# Mutating a minibinder against an LprI family protein

The target was a lysozyme inhibitor LprI family protein from Eubacteriales.

Target sequence: MKNIVTSNKDFNKLFVNNPIDKAYLAEMEKATSTADMIKVNEKYTKLWQTEIDSGYKKLLAKAPESKKKSYQKRQERWVKGTPDDLKKIAEKAQSAGAMAQLEASGETMEFYRERAAAIYKNLFTHDPKFTYAYSAKK

Starting binder: MSVEEAKEKLEKYKDLGQSVAEKVQSGGSIDEEEENILAKAIFHFRNYASLAGSENVSDEIKEAYRRFLEVFEKIDELSSS

A model of the two together, with the target as the first chain:
């Protein structure tokens, strides 16, 4: 899991404490096998995909009209490039054993997490009190 | 998580991985559970070293991580040929 540092220091302070990362580390601590750790990475891949979708909708709702087209073009470009990026990650798993598969699953989760962070960085500039889609379970 | 909490986790996984790595290096056999412990230690080093920042991770911890990777790759080679 990467330490995400953006050009916006106030956003960085907010995002470093996000509840999704906290929950991920807690679940990863409980995992006892590489197979279970891969499943945790797959679960949080889906959660970050939900954050991308939800965050992007919020971004378009809050952004000034003059910026909406730029955000839409960036999202379209990211969607278009995603298959190639995922293919490169998957190629690492094909060349090695269980550790490489675990690492590739972590890189896949990180790929979506990084995009969610970029969307939330932009959302933060228009709505600094934005909420995540995720809510911590009891 | 704070830098101090991340450093505590790094120490925990160093201790867990060391016992397995030492067993392999002394020629001992390890089971699937022990293999998983070493794999978990390696993966968690990556997570917590990133969270702590490389400047806050001791050379001792970095060397332990390198050693665990070497041992794990050797185990992986023997099982996959």
């Amino acid at each position: 899991m990467k330490n995400i540092v953006t050009s916006n220091k106030d956003f960085n302070k907010l995002f470093v404490n996000n509840p999704i990362d906290k929950a991920y580390l807690a679940e990863m601590e409980k995992a006892t096998s590489t197979a279970d750790m891969i499943k945790v990475n797959e679960k949080y891949t889906k959660l970050w995909q939900t954050e991308i979708d939800s965050g992007y909708k919020k971004l378009l709702a809050k952004a000034p009209e003059s910026k909406k087209k730029s955000y839409q073009k960036r999202q379209e470009r990211w969607v278009k490039g995603t298959p190639d990026d995922l293919k490169k990650i998957a190629e690492k798993a094909q060349s090695a054993g269980a550790m490489a598969q675990l690492e590739a699953s972590g890189e896949t989760m990180e790929f979506y997490r990084e995009r969610a962070a970029a969307i939330y960085k932009n959302l933060f500039t228009h709505d600094p009190k934005f909420t995540y889609a995720y809510s911590a379970k009891k | 998580m704070s830098v101090e909490e991340a450093k505590e986790k790094l120490e925990k996984y160093k201790d867990l991985g060391q016992s397995v790595a030492e067993k392999v290096q002394s020629g001992g056999s390890i089971d699937e559970e022990e293999e998983n412990i070493l794999a978990k230690a390696i993966f968690h080093f990556r997570n917590y070293a990133s969270l702590a920042g490389s400047e806050n991770v001791s050379d001792e911890i970095k060397e332990a991580y390198r050693r665990f990777l070497e041992v794990f790759e050797k185990i992986d080679e023997l099982s996959s040929s």

All structures and effects described here were computed by a prediction model and may not reflect real binding.

## Trial 1: L69Y/F72M

In binder helix 3, L69 had no steady contact and F72 packed against target M99. The L69Y/F72M variant was predicted to gain affinity and became the baseline. M72 still met target M99, Y69 grazed target E103, and binder N47 gained packing on target L25. Flexible methionine may have fitted better, although neither mutation was tested alone.

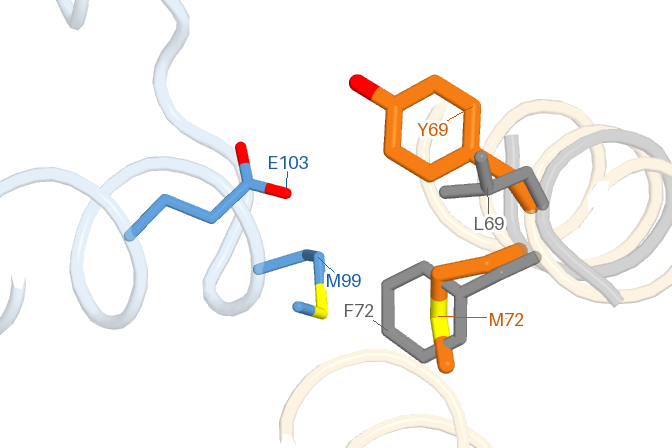
L69Y/F72M near target M99 and E103, with old side chains gray, new ones orange and target residues blue. Only one of the repeated predictions is pictured each time, with dashes for its possible hydrogen bonds; only those that persist from model to model count as bonds in the text.

## Trial 2: K12R/I42P/Y69L

Binder K12, in helix 1, formed a salt bridge with target E29; I42, in helix 2, packed on target M99; and Y69 grazed target E103. The variant's affinity was estimated to be far below the baseline's. It could not be placed reliably, perhaps because proline disrupted helix 2.

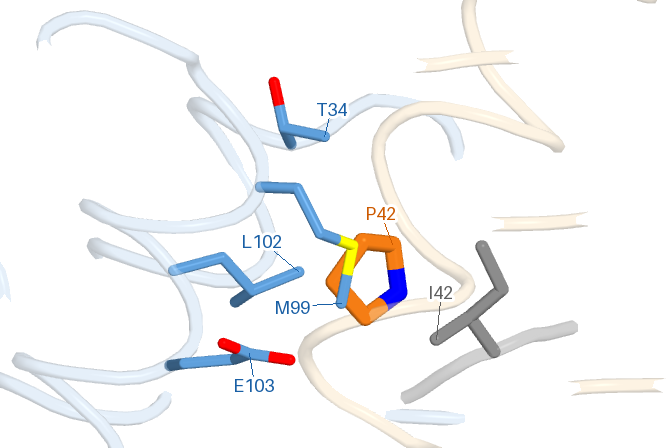
I42P laid onto the baseline pose, near target T34, M99, L102 and E103.

## Trial 3: S50K/L51Y/Y69M

In binder helix 2, S50 hydrogen-bonded to the target's N3 backbone and L51 packed on target M1, while Y69 brushed target E103. These mutations were thought to leave the binder less able to bind. K50 lay against target M1 and K2 without serine's bond, a possible cause, while Y51 and M69 kept their predecessors' partners.

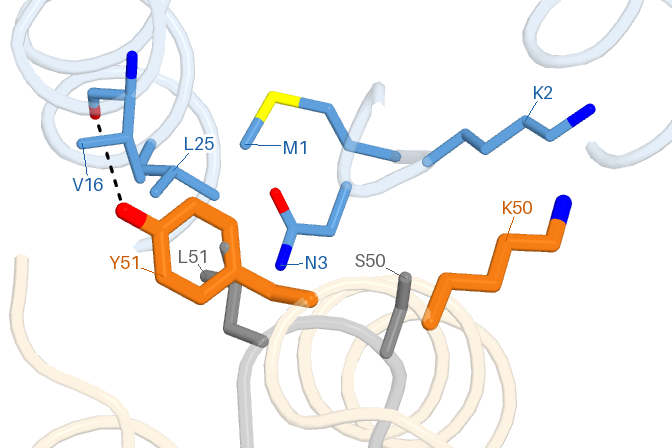
S50K/L51Y near target M1, K2, N3, V16 and L25.

## Trial 4: I42L/R46E

Binder I42 rested on target M99, and R46, a turn further along, paired with target E103. The I42L/R46E variant was predicted to lose much affinity. No dependable pose emerged; reversing the charge probably turned attraction to target E103 into repulsion.

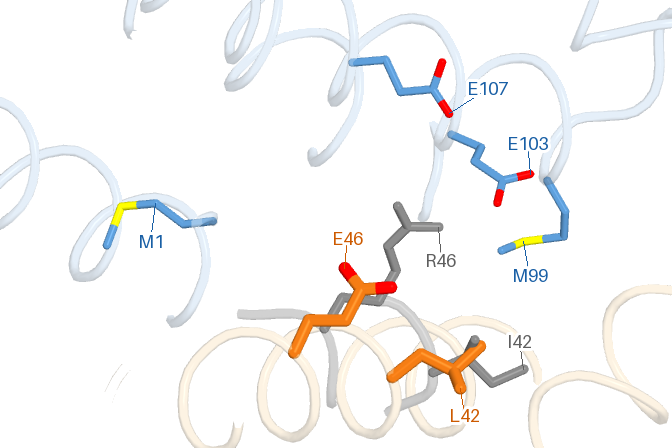
I42L/R46E near target M1, M99, E103 and E107.

## Trial 5: N36L/S50F

Binder N36, early in helix 2, packed on target S33, and S50 bonded to the target's N3 backbone. Estimated affinity fell far below the baseline's. L36 met target T32 and S33, and F50 met target N3 and V16, but binder L51 lost target M1. The added packing apparently could not compensate for the lost contacts, including serine's bond.

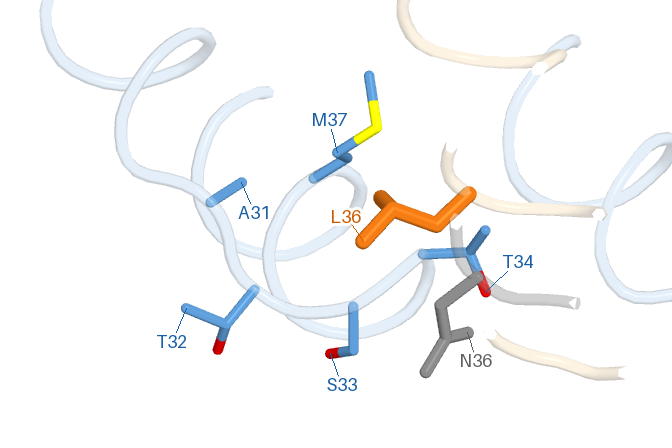
N36L near target A31, T32, S33, T34 and M37.

## Trial 6: Y48M/S50E

In binder helix 2, Y48 packed on target L25 and hydrogen-bonded to target E29, while S50 held the target's N3 backbone. The variant was thought to be less able to bind. M48 kept only the packing, E50 bonded to the target's M1 backbone instead, and binder K9 lost its salt bridge to target E29. Glutamate's length may have suited position 50 poorly.

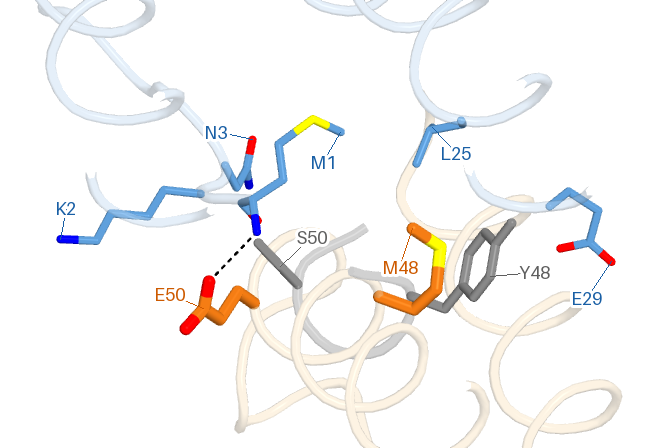
Y48M/S50E near target M1, K2, N3, L25 and E29.

## Trial 7: I42V/F43L/D76S

Binder I42 packed on target M99; F43 on target M28, M37, L102 and G106; and D76, in helix 3, grazed target G97 and M99. The variant was predicted to lose much affinity. The pose shifted: V42 had no steady partner, L43 met target Y24, L25 and M28, and S76 skimmed target M99 and A100. Smaller side chains probably underfilled this hydrophobic patch.

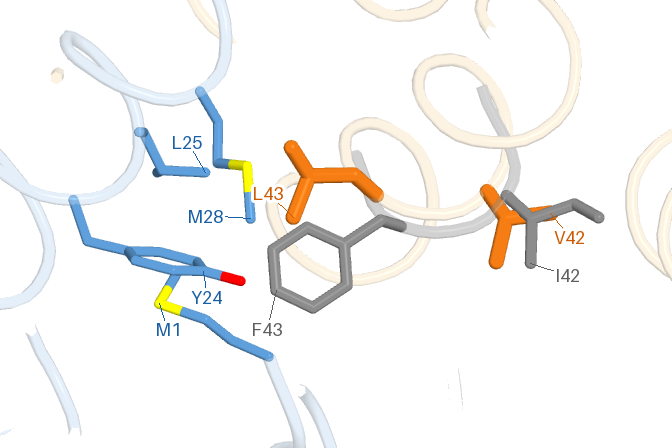
I42V/F43L near target M1, Y24, L25 and M28, with the old binder laid onto the new pose.

## Trial 8: Y13H/K40A

Binder Y13, in helix 1, packed on and hydrogen-bonded to target E29. K40, in helix 2, bonded to the backbone of target E29 and A31 and packed on target E29 and M37. The variant's affinity was estimated to be far below the baseline's. Its placement was uncertain, plausibly because alanine could not replace lysine's backbone bonds.

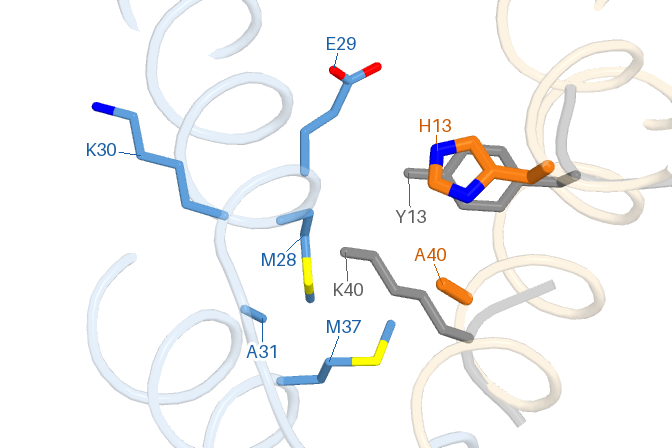
Y13H/K40A near target M28, E29, K30, A31 and M37.

## Trial 9: A39V/K40H

Binder A39 lightly touched target T34, M99 and L102, and K40 held the backbone of target E29 and A31. The pair was thought to leave the binder far less able to bind. V39 packed on target M37, H40 bonded to the target's M28 backbone, and binder K12 lost its salt bridge to target E29. Histidine seemingly lacked lysine's reach.

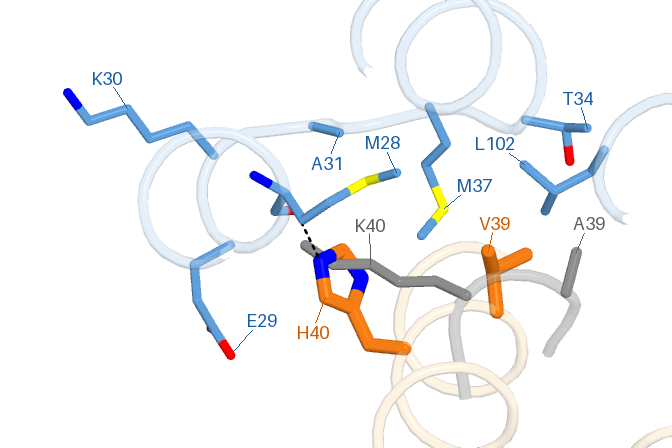
A39V/K40H near target M28, E29, A31, T34, M37 and L102.

## Trial 10: M1Y/Y48I

The binder's N-terminal M1 had no steady contact, while Y48 engaged target L25 and E29. The M1Y/Y48I variant was predicted to lose much affinity. With no reliable pose, contacts could not explain the loss.

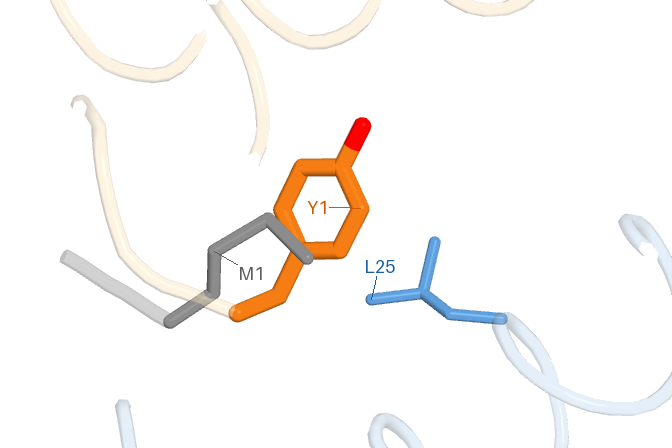
Binder M1Y near target L25.

## Trial 11: A39Q/Y48F

Binder A39 skimmed target T34, M99 and L102, and Y48 touched target L25 and E29. Estimated affinity stayed close to the baseline's, and the variant was not kept. Q39 packed on target M37 and L102, whereas F48 had no steady contact and binder I42 lost target M99. Gains and losses may have cancelled.

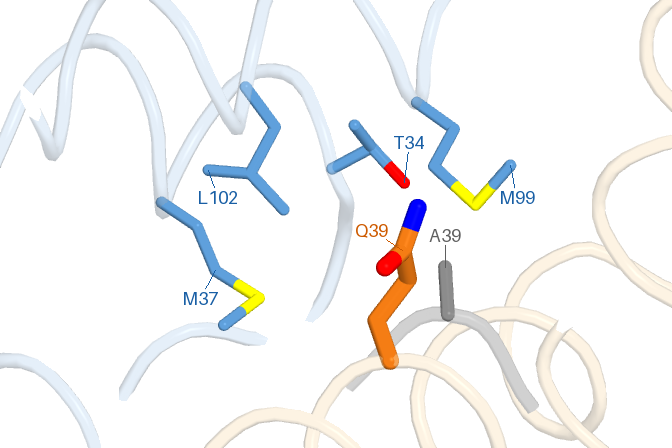
A39Q near target T34, M37, M99 and L102.

## Trial 12: E33K/N47I

In binder helix 2, E33 had no steady partner, while N47 bonded to the target's M1 backbone and packed on target L25. The variant was thought to be better able to bind and became the baseline. K33 only grazed target T32, and I47 target M1 and L25. Binder E32 and N36 gained contacts along the target's A31–S33 loop, which may have outweighed losses such as binder Y48's bond to target E29.

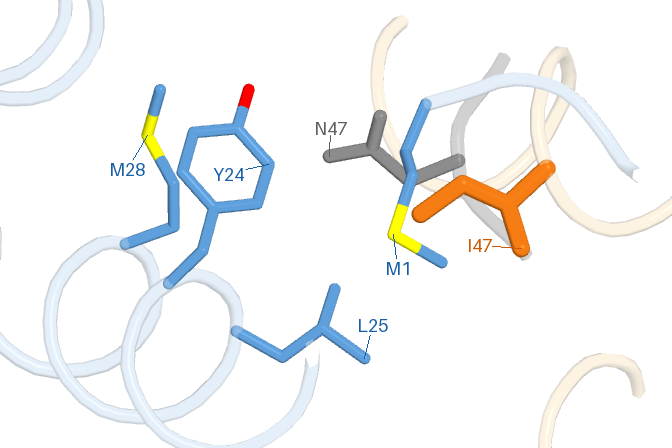
N47I near target M1, Y24, L25 and M28.

## Trial 13: E34Q/N36A/H44Y

In binder helix 2, E34 had no steady contact, N36 engaged the target's A31–S33 loop, and H44 only brushed target E29. The variant was predicted to gain much affinity and became the baseline. Q34 remained free, A36 packed on target S33, and Y44 hydrogen-bonded to target E29. Binder D76 also engaged target M99 and the A100 backbone. Tyrosine's reach and alanine's compact, helix-favoring shape may both have helped.

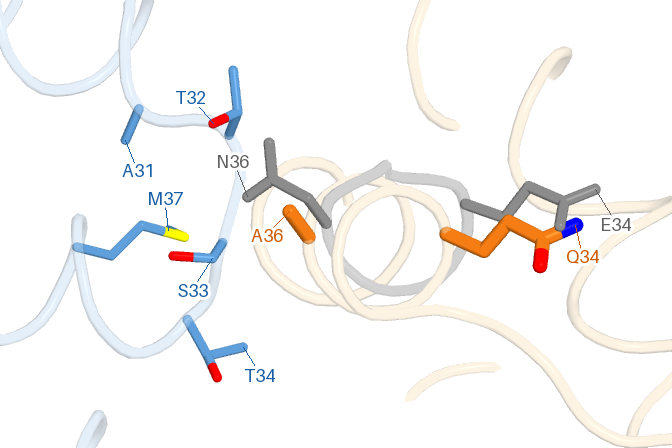
E34Q/N36A near target A31, T32, S33, T34 and M37.

## Trial 14: M1Q/E35R/F43Q

Binder M1 now packed on target L25, E35 on target T34, and F43 on target Y24, L25 and M28. The variant's affinity was estimated to be lower than the baseline's. The pose moved, with Q1's backbone bonding to target N17, R35 meeting target M99, and Q43 bonding to target Y24. Polar glutamine probably replaced the ring's hydrophobic packing poorly.

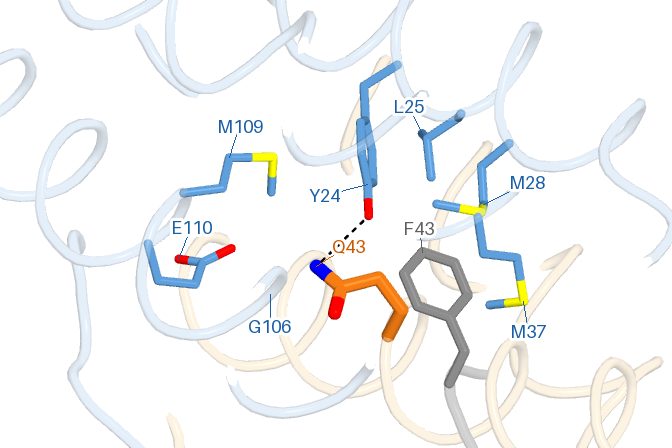
F43Q near target Y24, L25, M28 and M37.

## Trial 15: K9E/L51Y

Binder K9, in helix 1, paired with target E29, and L51 packed on target N3. The variant was thought to be about as able to bind, and the baseline stayed. E9 put a like charge near target E29, while Y51 spread over target M1, K2 and N3. Either that salt bridge mattered little or the wider packing offset its loss.

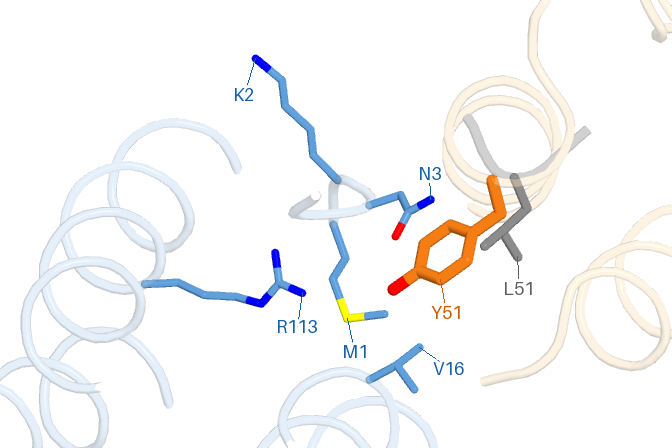
L51Y near target M1, K2, N3, V16 and R113.

## Trial 16: M1F/A36G/F43Y

Binder M1 rested on target L25, A36 on target S33, and F43 on target Y24, L25 and M28. The variant was predicted to lose much affinity. F1 kept its partner, G36 only skimmed target T32–T34, and Y43 traded target L25 for M37. Binder K12 and Y13 lost their polar links to target E29. Glycine may have loosened the helix, or the added hydroxyl fitted badly.

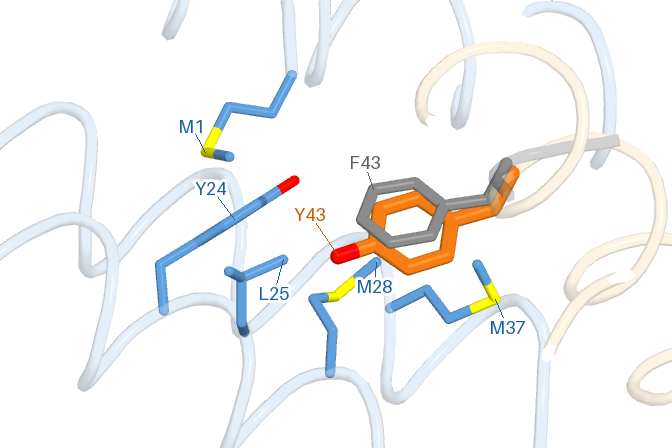
F43Y near target M1, Y24, L25, M28 and M37.

## Trial 17: K9T/K40S

Binder K9 paired with target E29, while K40 held the backbone of target E29 and A31 and packed on target M37. Estimated affinity dropped far below the baseline's. The variant could not be positioned with confidence. Since K9E had been tolerated, shortening K40 was the likelier cause.

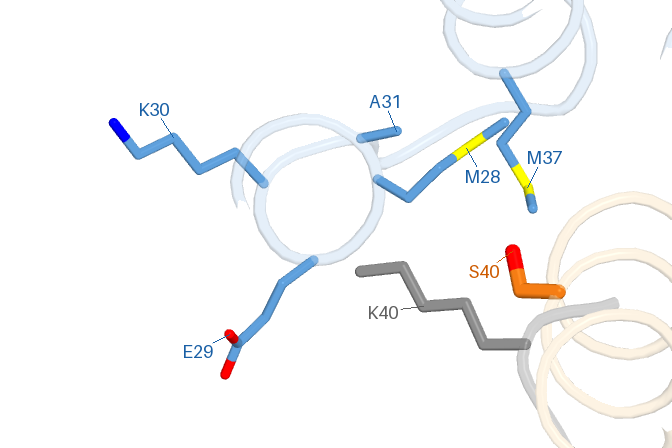
K40S near target M28, E29, K30, A31 and M37.

## Trial 18: K40R/L51E

Binder K40 bonded to the backbone of target E29 and A31, and L51 lay on target N3. These mutations were thought to leave the binder far less able to bind. R40 bonded to the backbone of target M28 and A31, E51 stayed on target N3, and binder D76 lost its bond to target A100. Positive charge alone seemed insufficient at position 40, although E51 may have shared the blame.

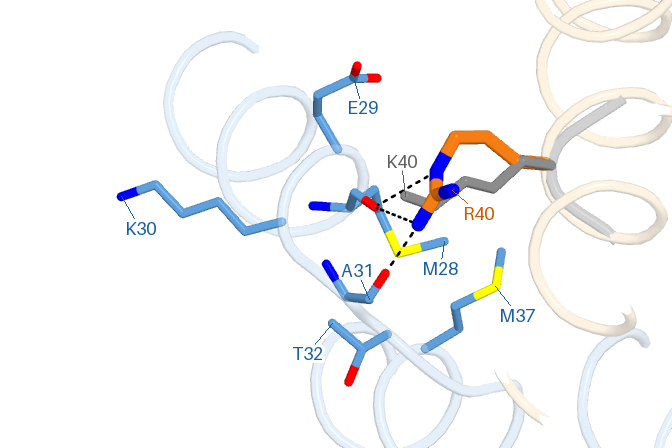
K40R near target M28, E29, A31, T32 and M37.

## Trial 19: K14I/L51Y

Binder K14, in helix 1, had no steady contact, and L51 packed on target N3. The variant was predicted to roughly keep its affinity, and the baseline stayed. I14 remained free and Y51 met target M1 and N3, suggesting that the larger ring added little.

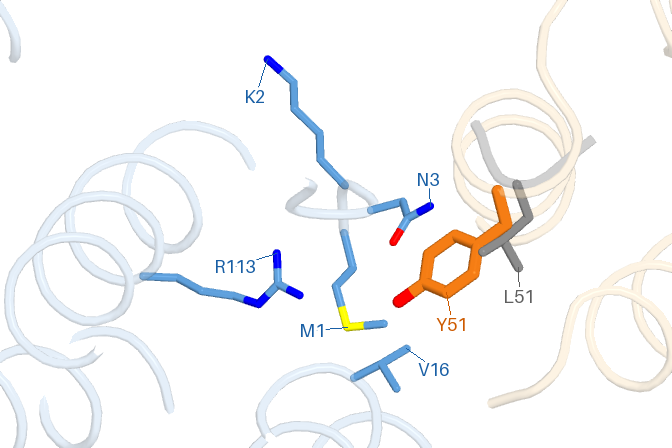
L51Y near target M1, K2, N3, V16 and R113.

## The final design and the target's preferences

The best design came from trial 13 and carried E33K/E34Q/N36A/H44Y/N47I/L69Y/F72M. It had a confidently modelled interface and was predicted to bind far better than the starting binder.

Final binder: MSVEEAKEKLEKYKDLGQSVAEKVQSGGSIDEKQEAILAKAIFYFRIYASLAGSENVSDEIKEAYRRFYEVMEKIDELSSS

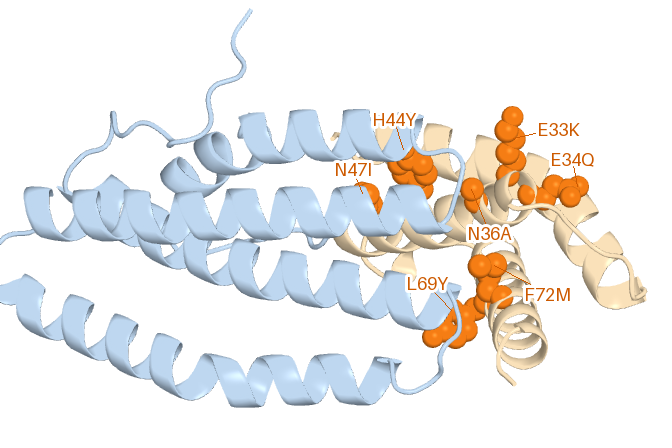
The final complex, with the target pale blue, the binder pale orange and side chains that differ from the start as orange spheres.

The predictions favored lysine at binder position 40, reaching the backbone of target E29 and A31, with binder K12, Y13 and Y44 offering charge and hydroxyls to target E29. They also favored hydrophobic packing by binder F43 on target Y24, L25 and M28, and by binder I42 and M72 on target M99. Binder R46 and Y69 complemented target E103, while D76 bonded to the target's A98–A100 backbone. At the edges, small side chains were preferred: binder A36 against target S33, and binder S50 at the target's N3 backbone.

Binder positions 9, 14 and 51 appeared more tolerant. Because mutations always came in groups, individual effects remained inferences, but the predictions argued against replacing binder K40, I42, F43 or S50, putting proline or glycine into helix 2, or facing target E103 with an acidic side chain.